# Shaping a nanobody against CutA

The target is the divalent-cation tolerance protein CutA from Verrucomicrobiota.

Target sequence: MKADLYIGFTTCETEQDAISLIDKLLEKSLIACGQIDGPILSKYSWGGEIKSEKEWRIILKFKISAKSEVLNIILIQHKYENPEWLCLPAESTKEYAAWVNQTTQEG

Starting nanobody, numbered sequentially along the chain: EVQLVESGGGLVQPGRSLTLSCAASGFTFDDYKSGWYRQAPGKQRELVAAIVGWWTAYIDSVRGRFTISRDNAKNSIYLQMNSLRPEDTALYYCARSIGKGPRKSKPLYWGQGTQVTVSS

A model of the two together, with the target as the first chain:
Amino acid sequence: MKADLYIGFTTCETEQDAISLIDKLLEKSLIACGQIDGPILSKYSWGGEIKSEKEWRIILKFKISAKSEVLNIILIQHKYENPEWLCLPAESTKEYAAWVNQTTQEG
Amino acid sequence: EVQLVESGGGLVQPGRSLTLSCAASGFTFDDYKSGWYRQAPGKQRELVAAIVGWWTAYIDSVRGRFTISRDNAKNSIYLQMNSLRPEDTALYYCARSIGKGPRKSKPLYWGQGTQVTVSS
């Protein structure tokens, strides 16, 4: 069974970086929606230490065919050396999926 | 000592091709984000192409014309530049991040640059 759309996740060091990334993706009609949640607390293990950092989480909604182009923008614009990129297939209502496809022009 | 050495630049006519090379010593290109930047006279340096693992990315003005690649055995990255245009004229640098964490970027290591001039 095919997914109706994708949800993408990444995090940024500052709210302004998150806003700028979303703005670029919207400008190129690659996403229907970008949401910022934050600040969030990120804890992770690195170099034998537990790190604790404040970040801003980005949640993106986009059509299946846009995945490669969205990743291109992430890799060019994201300031992190190895940014989080998680992409999940999602089931949606017919009406919401139609809106996602219609608003991004190539669907 | 950490070094990046670019080569392959030159003067070419519009529509021709060039291959730029960047050899590293003192570190490896493996998992770190690396890329090619360019700086035209009077402009700021801009990222042109990036490679992270096996993922590649490009700015719009070069997509379909330029290809970045990495050869781990030679500890080198390359930029194949096809269908060159006068606006591609710039000093080209290879660079990689020197960050030690997966989440944050640090200042880049830079090479000395190699000049690409596209004119008739």

All structures and effects described here come from computation, not from experiment.

## CDR3 and the surface around target Glu81

The first step, p.Val52Asn/p.Ser97Met/p.Gly99Ser, is computed to be unfavorable. In the starting design, Ser97 hydrogen-bonds to target Glu81, while Val52 and Gly99 graze target Leu75 and Glu81, respectively. Methionine lacks serine's hydroxyl, but the variant cannot be placed reliably, so the cause stays open. The start remains the parent, the design on which the next step builds.

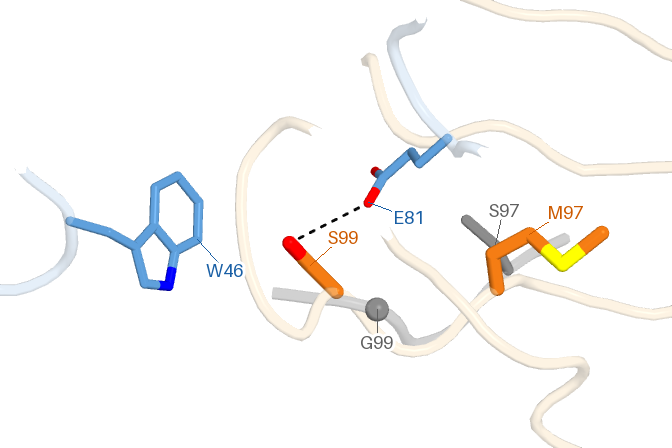
p.Ser97Met/p.Gly99Ser near target Trp46 and Glu81, with old side chains gray, new ones orange and target residues blue. In every panel, a dashed line is a polar contact in that particular model; the description keeps to bonds found in a majority of the models.

Next, p.Gly99Thr/p.Arg103Pro comes out about neutral and is not kept. Proline gives up Arg103's salt bridge to target Glu55 and its packing against Tyr44 and Tyr80, and Thr99 only brushes target Trp46. A new backbone hydrogen bond from binder Ser105 to target Glu81 may help compensate.

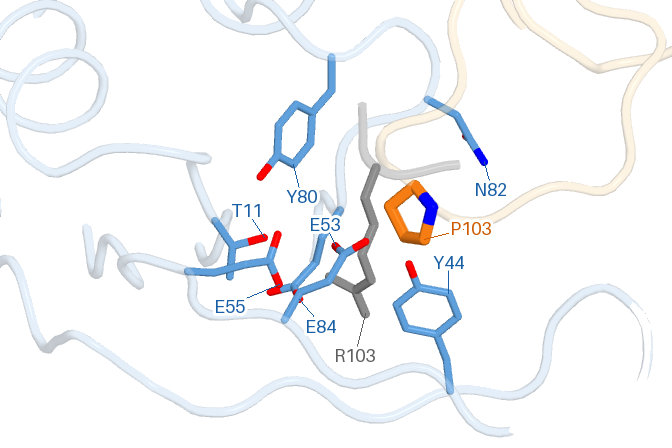
p.Arg103Pro beside target Tyr44, Glu55 and Tyr80.

The combination p.Ile98Lys/p.Arg103Lys/p.Ser105Arg is computed to be favorable and becomes the parent. Ser105 had bonded to the backbone of target Lys79; arginine reaches target Glu13 and Asp17, forming salt bridges that plausibly outweigh the positive charge of Lys79 nearby. Lys103 preserves the bridge to target Glu55, and Lys98 scarcely meets the target.

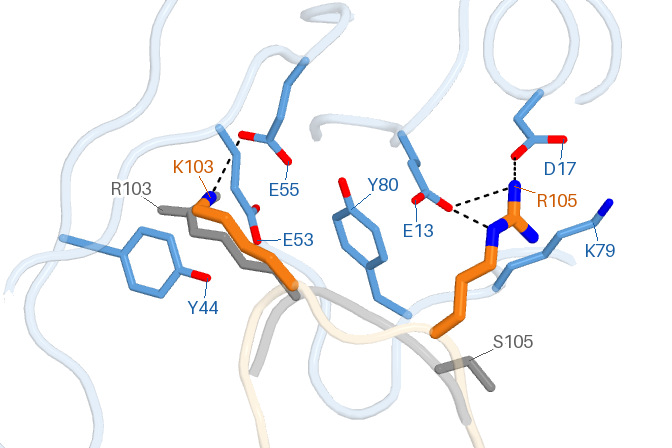
p.Arg103Lys/p.Ser105Arg with target Glu13, Asp17, Glu55 and Lys79.

For p.Gly99Glu/p.Gly101Tyr/p.Lys103Leu, the prediction is unfavorable. Tyr101 rests against target Trp46, but the backbone bonds that the glycines made to target Glu81 disappear, and Leu103 cannot pair with target Glu55. Aromatic packing seems a poor exchange for these polar contacts.

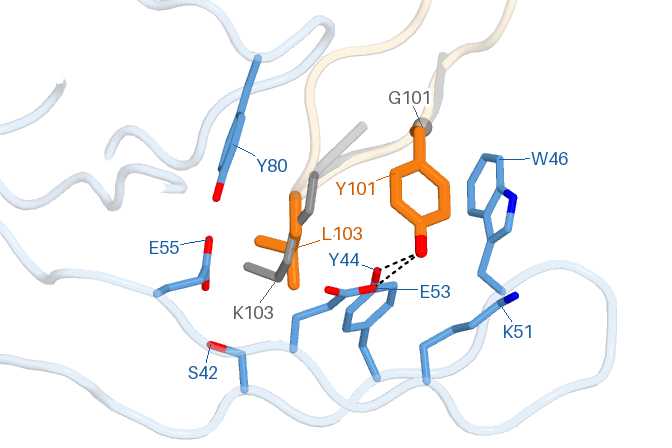
p.Gly101Tyr/p.Lys103Leu near target Tyr44, Trp46 and Glu55.

## CDR1 and CDR2 at the target helix

The step p.Lys33Ala/p.Ala57His/p.Tyr58Gln is computed to be strongly unfavorable. In the parent, Lys33 bonds to the backbone of target Leu75, Ala57 nestles against target Asn72, Leu75 and Ile76, and Tyr58's backbone bonds to that same Asn72. Histidine may crowd the helix, though no dependable model of this complex is available to show it.

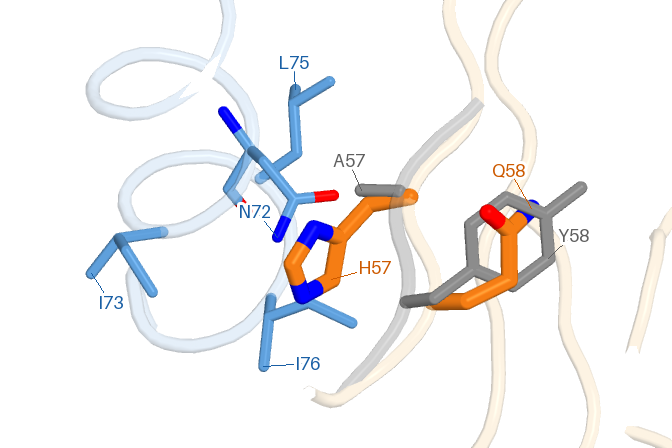
p.Ala57His/p.Tyr58Gln laid onto the parent's pose, by target Asn72, Leu75 and Ile76.

## CDR3 between the target's aromatic and acidic residues

An unfavorable result is computed for p.Thr56Ile/p.Pro102His/p.Pro107His. His102 trades proline's packing against target Tyr44 and Trp46 for a bond to the backbone of Asn82, which may be the cost. His107 has less contact with target Glu81, and binder position 56 stays peripheral.

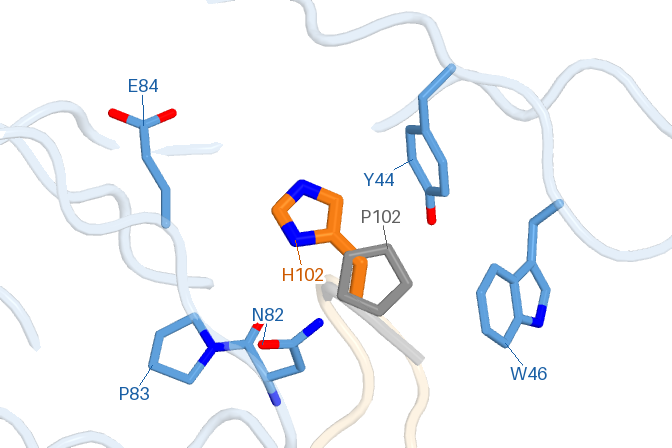
p.Pro102His with target Tyr44, Trp46 and Asn82.

The pair p.Gly101Ala/p.Pro107Lys is computed to be strongly favorable and is carried forward as the new parent. Ala101 adds packing against target Trp46 while retaining a backbone bond to Glu81, and binder Lys100 gains a backbone bond to target Asn82. Lys107 only skims target Glu81. The contacts point to alanine's small methyl group, but neither mutation is tested alone.

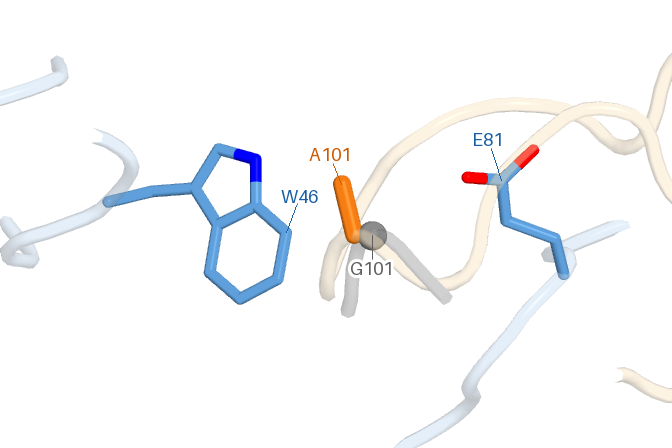
p.Gly101Ala next to target Trp46 and Glu81.

Against this parent, p.Lys103Arg/p.Lys104Arg/p.Arg105Gly is predicted to be unfavorable. Arg103 pairs with target Glu53 and Glu55, and Arg104 takes over target Glu13. However, Gly105 leaves target Asp17 without its partner, and binder Lys106 loses its backbone bond to target Lys79. Where the positive charges sit appears to matter.

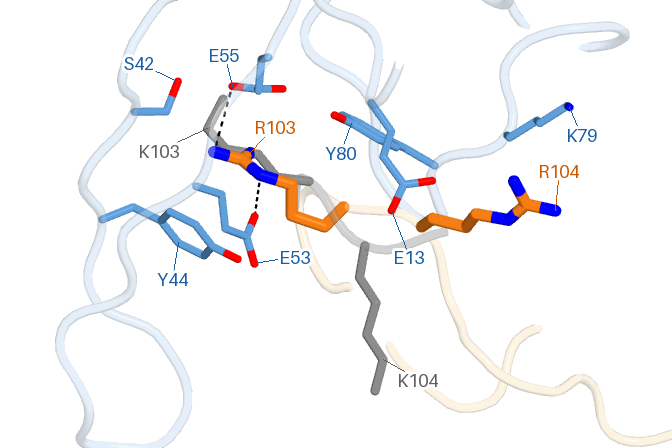
p.Lys103Arg/p.Lys104Arg among target Glu13, Glu53, Glu55 and Lys79.

With p.Ala50Met/p.Lys103Leu/p.Lys106Gly, the computed effect is unfavorable. Met50 gains packing against target Leu75, but Gly106 loses it at target Glu81. Leu103 still lies against target Tyr44 and Tyr80, yet offers no charge to Glu55, a likely drawback beside a carboxylate.

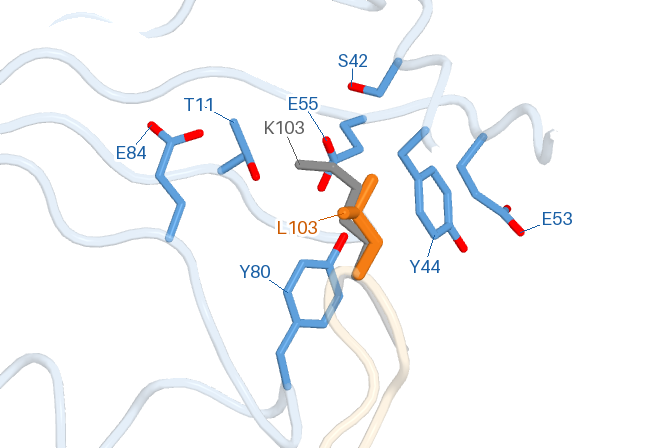
p.Lys103Leu beside target Tyr44, Glu53, Glu55 and Tyr80.

The step p.Lys103Val/p.Lys104Ile/p.Arg105Leu is computed to be strongly unfavorable. Some packing survives, as does position 104's backbone bond to target Glu81, but the salt bridges to target Glu13, Asp17 and Glu55 vanish. Hydrophobic bulk apparently cannot stand in for charge on this acidic surface.

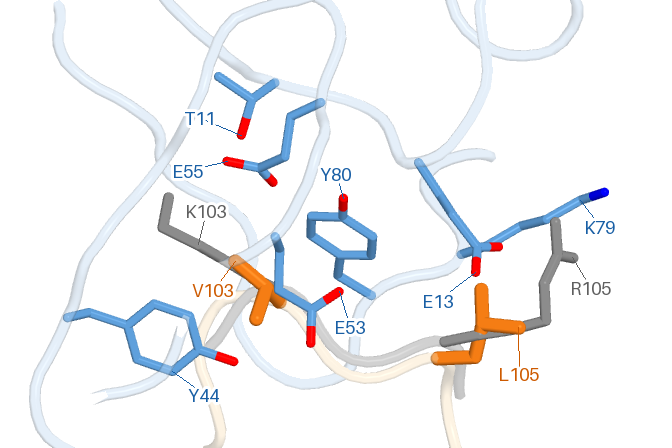
p.Lys103Val/p.Arg105Leu with target Glu13, Tyr44, Glu55 and Lys79.

## The target helix and the loop that follows it

Introducing p.Ala57Gly/p.Lys106Arg is unfavorable in the computation. Arg106 adds a bond to the backbone of target His78. Without a methyl group, though, Gly57 hardly meets the helix, and binder Ile59 slips off target Ile76, losses that may outweigh the gain.

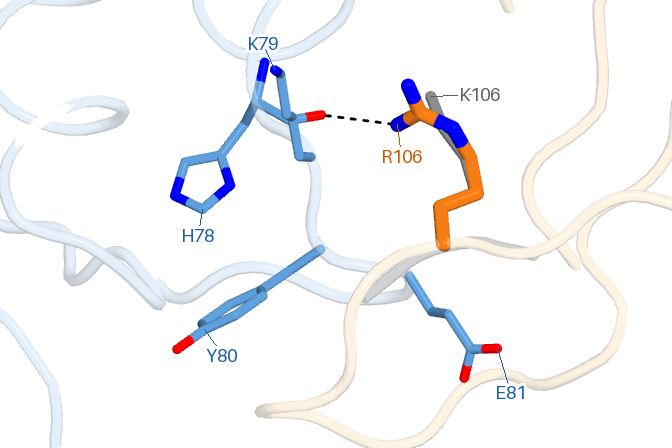
p.Lys106Arg along target His78, Lys79, Tyr80 and Glu81.

For p.Val52Ile/p.Lys103Pro/p.Lys106Arg, the computed outcome is strongly unfavorable. Ile52 sits more closely against target Leu75, but Pro103 loses the bridge to target Glu55, and Arg106 the backbone bond to target Lys79. Binder residues 100, 101 and 104 also lose backbone bonds to target Glu81, suggesting a distorted CDR3.

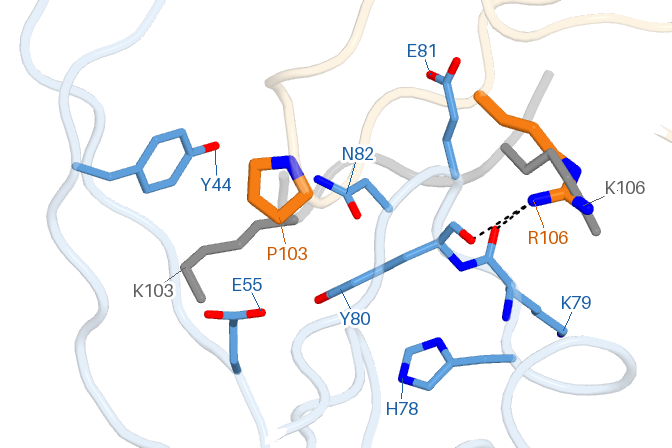
p.Lys103Pro/p.Lys106Arg near target Glu55, Lys79, Tyr80 and Glu81.

The set p.Lys33Trp/p.Lys103Pro/p.Lys106Arg is computed to be strongly unfavorable too. Here Arg106 bonds well to the target loop, but Trp33 forfeits the bond to target Leu75, and Pro103 again makes no salt bridge. Proline was tolerated in the starting design alongside Thr99, so its cost may depend on the surrounding loop.

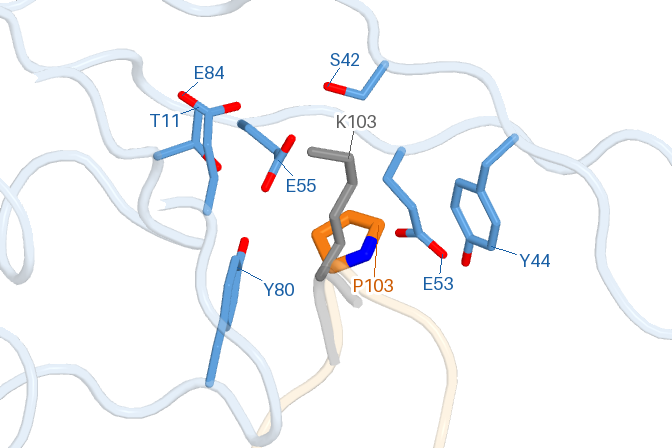
p.Lys103Pro with target Tyr44, Glu55 and Tyr80.

The prediction for p.Thr56Val/p.Ile59Phe/p.Lys104Trp is unfavorable. Trp104 hydrogen-bonds to target Tyr44 and Glu53 and leans on Trp46, while Val56 stays peripheral. Phe59 largely loses isoleucine's contact with target Ile76. That loss or the missing lysine charge could be responsible; the contacts do not settle it.

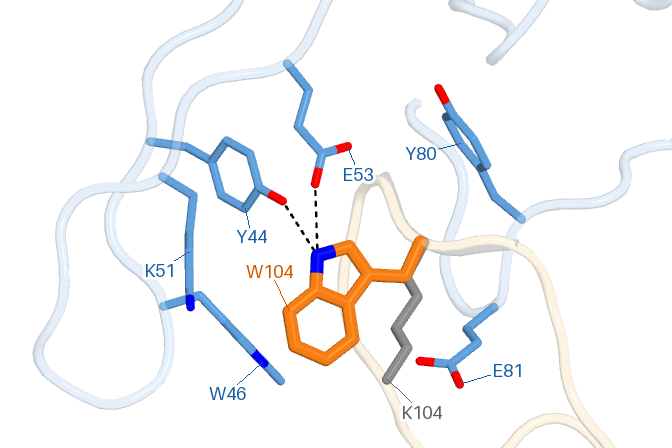
p.Lys104Trp among target Tyr44, Trp46, Glu53 and Glu81.

Together, p.Gly99Lys/p.Lys100Asn are computed to be strongly unfavorable. Lys99 reaches target Trp46, but Asn100 lacks the parent's backbone bonds to target Glu81 and Asn82, and binder Lys104 and Lys106 stop packing against that glutamate. Since the lost bonds involve the main chain, a shift in loop shape seems likely.

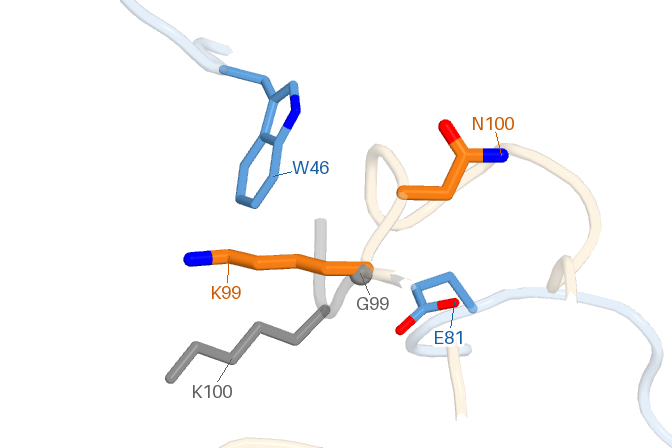
p.Gly99Lys/p.Lys100Asn by target Trp46 and Glu81, with the parent laid onto the new pose.

The step p.Lys33Phe/p.Ala57Gly/p.Lys106Arg is computed to be roughly neutral, and the parent stays. The last two mutations were unfavorable as a pair, so Phe33 appears to offset them. It replaces a hydrogen bond to target Leu75 with hydrophobic packing, while binder Ala50 and Trp55 gain contacts along the helix.

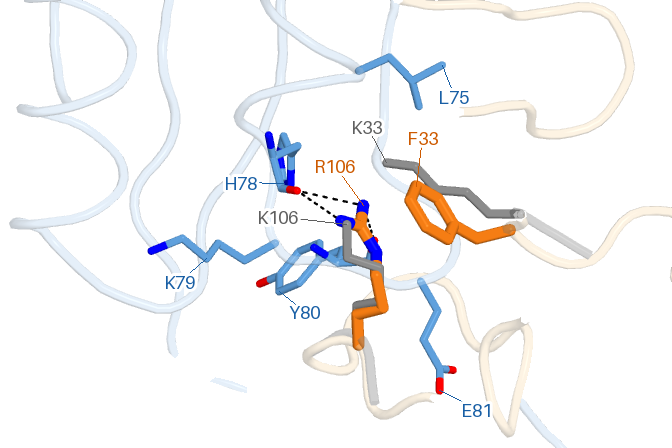
p.Lys33Phe/p.Lys106Arg with target Leu75, His78, Lys79 and Tyr80.

Applying p.Tyr58Leu/p.Lys100Asn/p.Lys103Tyr gives an unfavorable prediction. Leu58 keeps the backbone bond to target Asn72, so the cost probably lies in CDR3. There, Asn100 holds target Asn82 but releases Glu81, and Tyr103 lies against target Tyr44 and Glu55 without lysine's salt bridge.

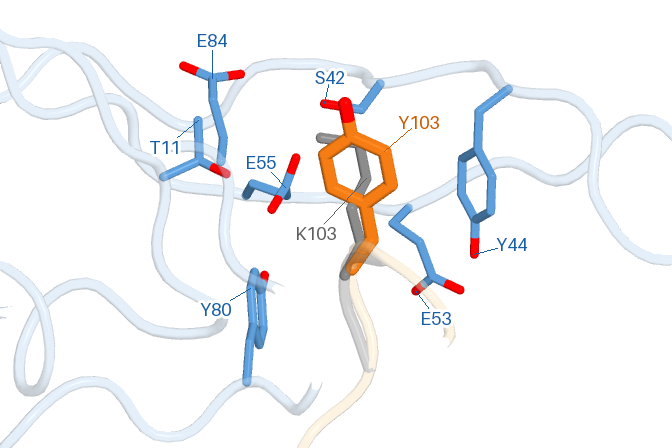
p.Lys103Tyr beside target Tyr44, Glu55 and Tyr80.

The pair p.Ala57Trp/p.Ala101Val is computed to be strongly unfavorable. Val101 reproduces alanine's contacts, whereas Trp57 loses target Leu75 and seems to wedge the binder away from the helix. Binder Tyr58, Ile59 and Arg63 let go of target Asn72, Ile76 and Glu69, respectively.

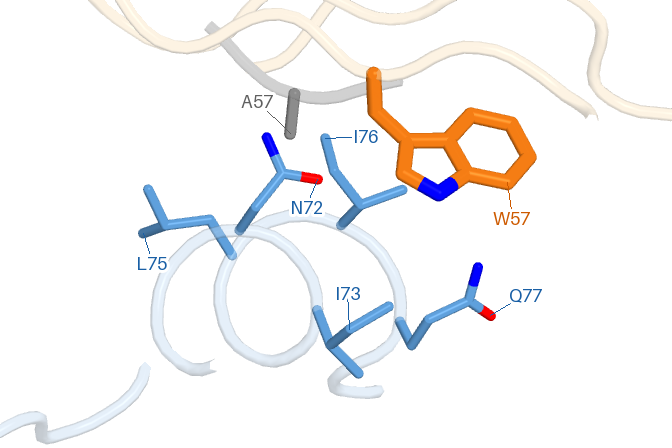
p.Ala57Trp at target Asn72, Leu75 and Ile76.

## The whole interface

The best design carries p.Ile98Lys/p.Gly101Ala/p.Arg103Lys/p.Ser105Arg/p.Pro107Lys. It is computed to be far more favorable than the start, with a confidently modelled interface.

Final sequence: EVQLVESGGGLVQPGRSLTLSCAASGFTFDDYKSGWYRQAPGKQRELVAAIVGWWTAYIDSVRGRFTISRDNAKNSIYLQMNSLRPEDTALYYCARSKGKAPKKRKKLYWGQGTQVTVSS

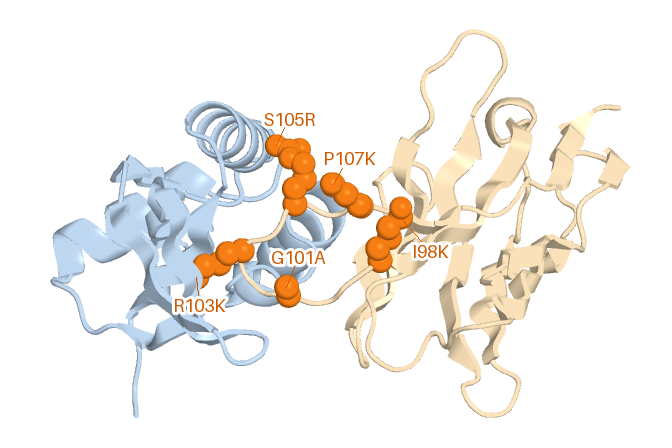
The final complex, with the target pale blue, the binder pale orange and side chains that differ from the start as orange spheres.

The predictions favor a CDR3 that brings positive charge to CutA's acidic residues: Lys103 for target Glu55, and Arg105 for target Glu13 and Asp17. Compact Ala101 and Pro102 cover the target's aromatic patch at Trp46 and Tyr44, while the backbones of binder residues 100, 101, 104 and 106 fasten to the target loop from Lys79 to Asn82.

At the target helix, they favor a small Ala57, aliphatic Leu47 and Ile59 against target Ile76, and Trp55 against target Leu71. Binder position 33 can meet target Leu75 with lysine or, in the one setting tried, phenylalanine. Framework Asp60 and Arg63 pair with target Lys28 and Glu69. The changes to avoid, judging from mutations made in groups, are bulk at binder position 57, loss of charge at 103 and 105, and substitutions that pull the CDR3 backbone off the target, even when they add side-chain contacts.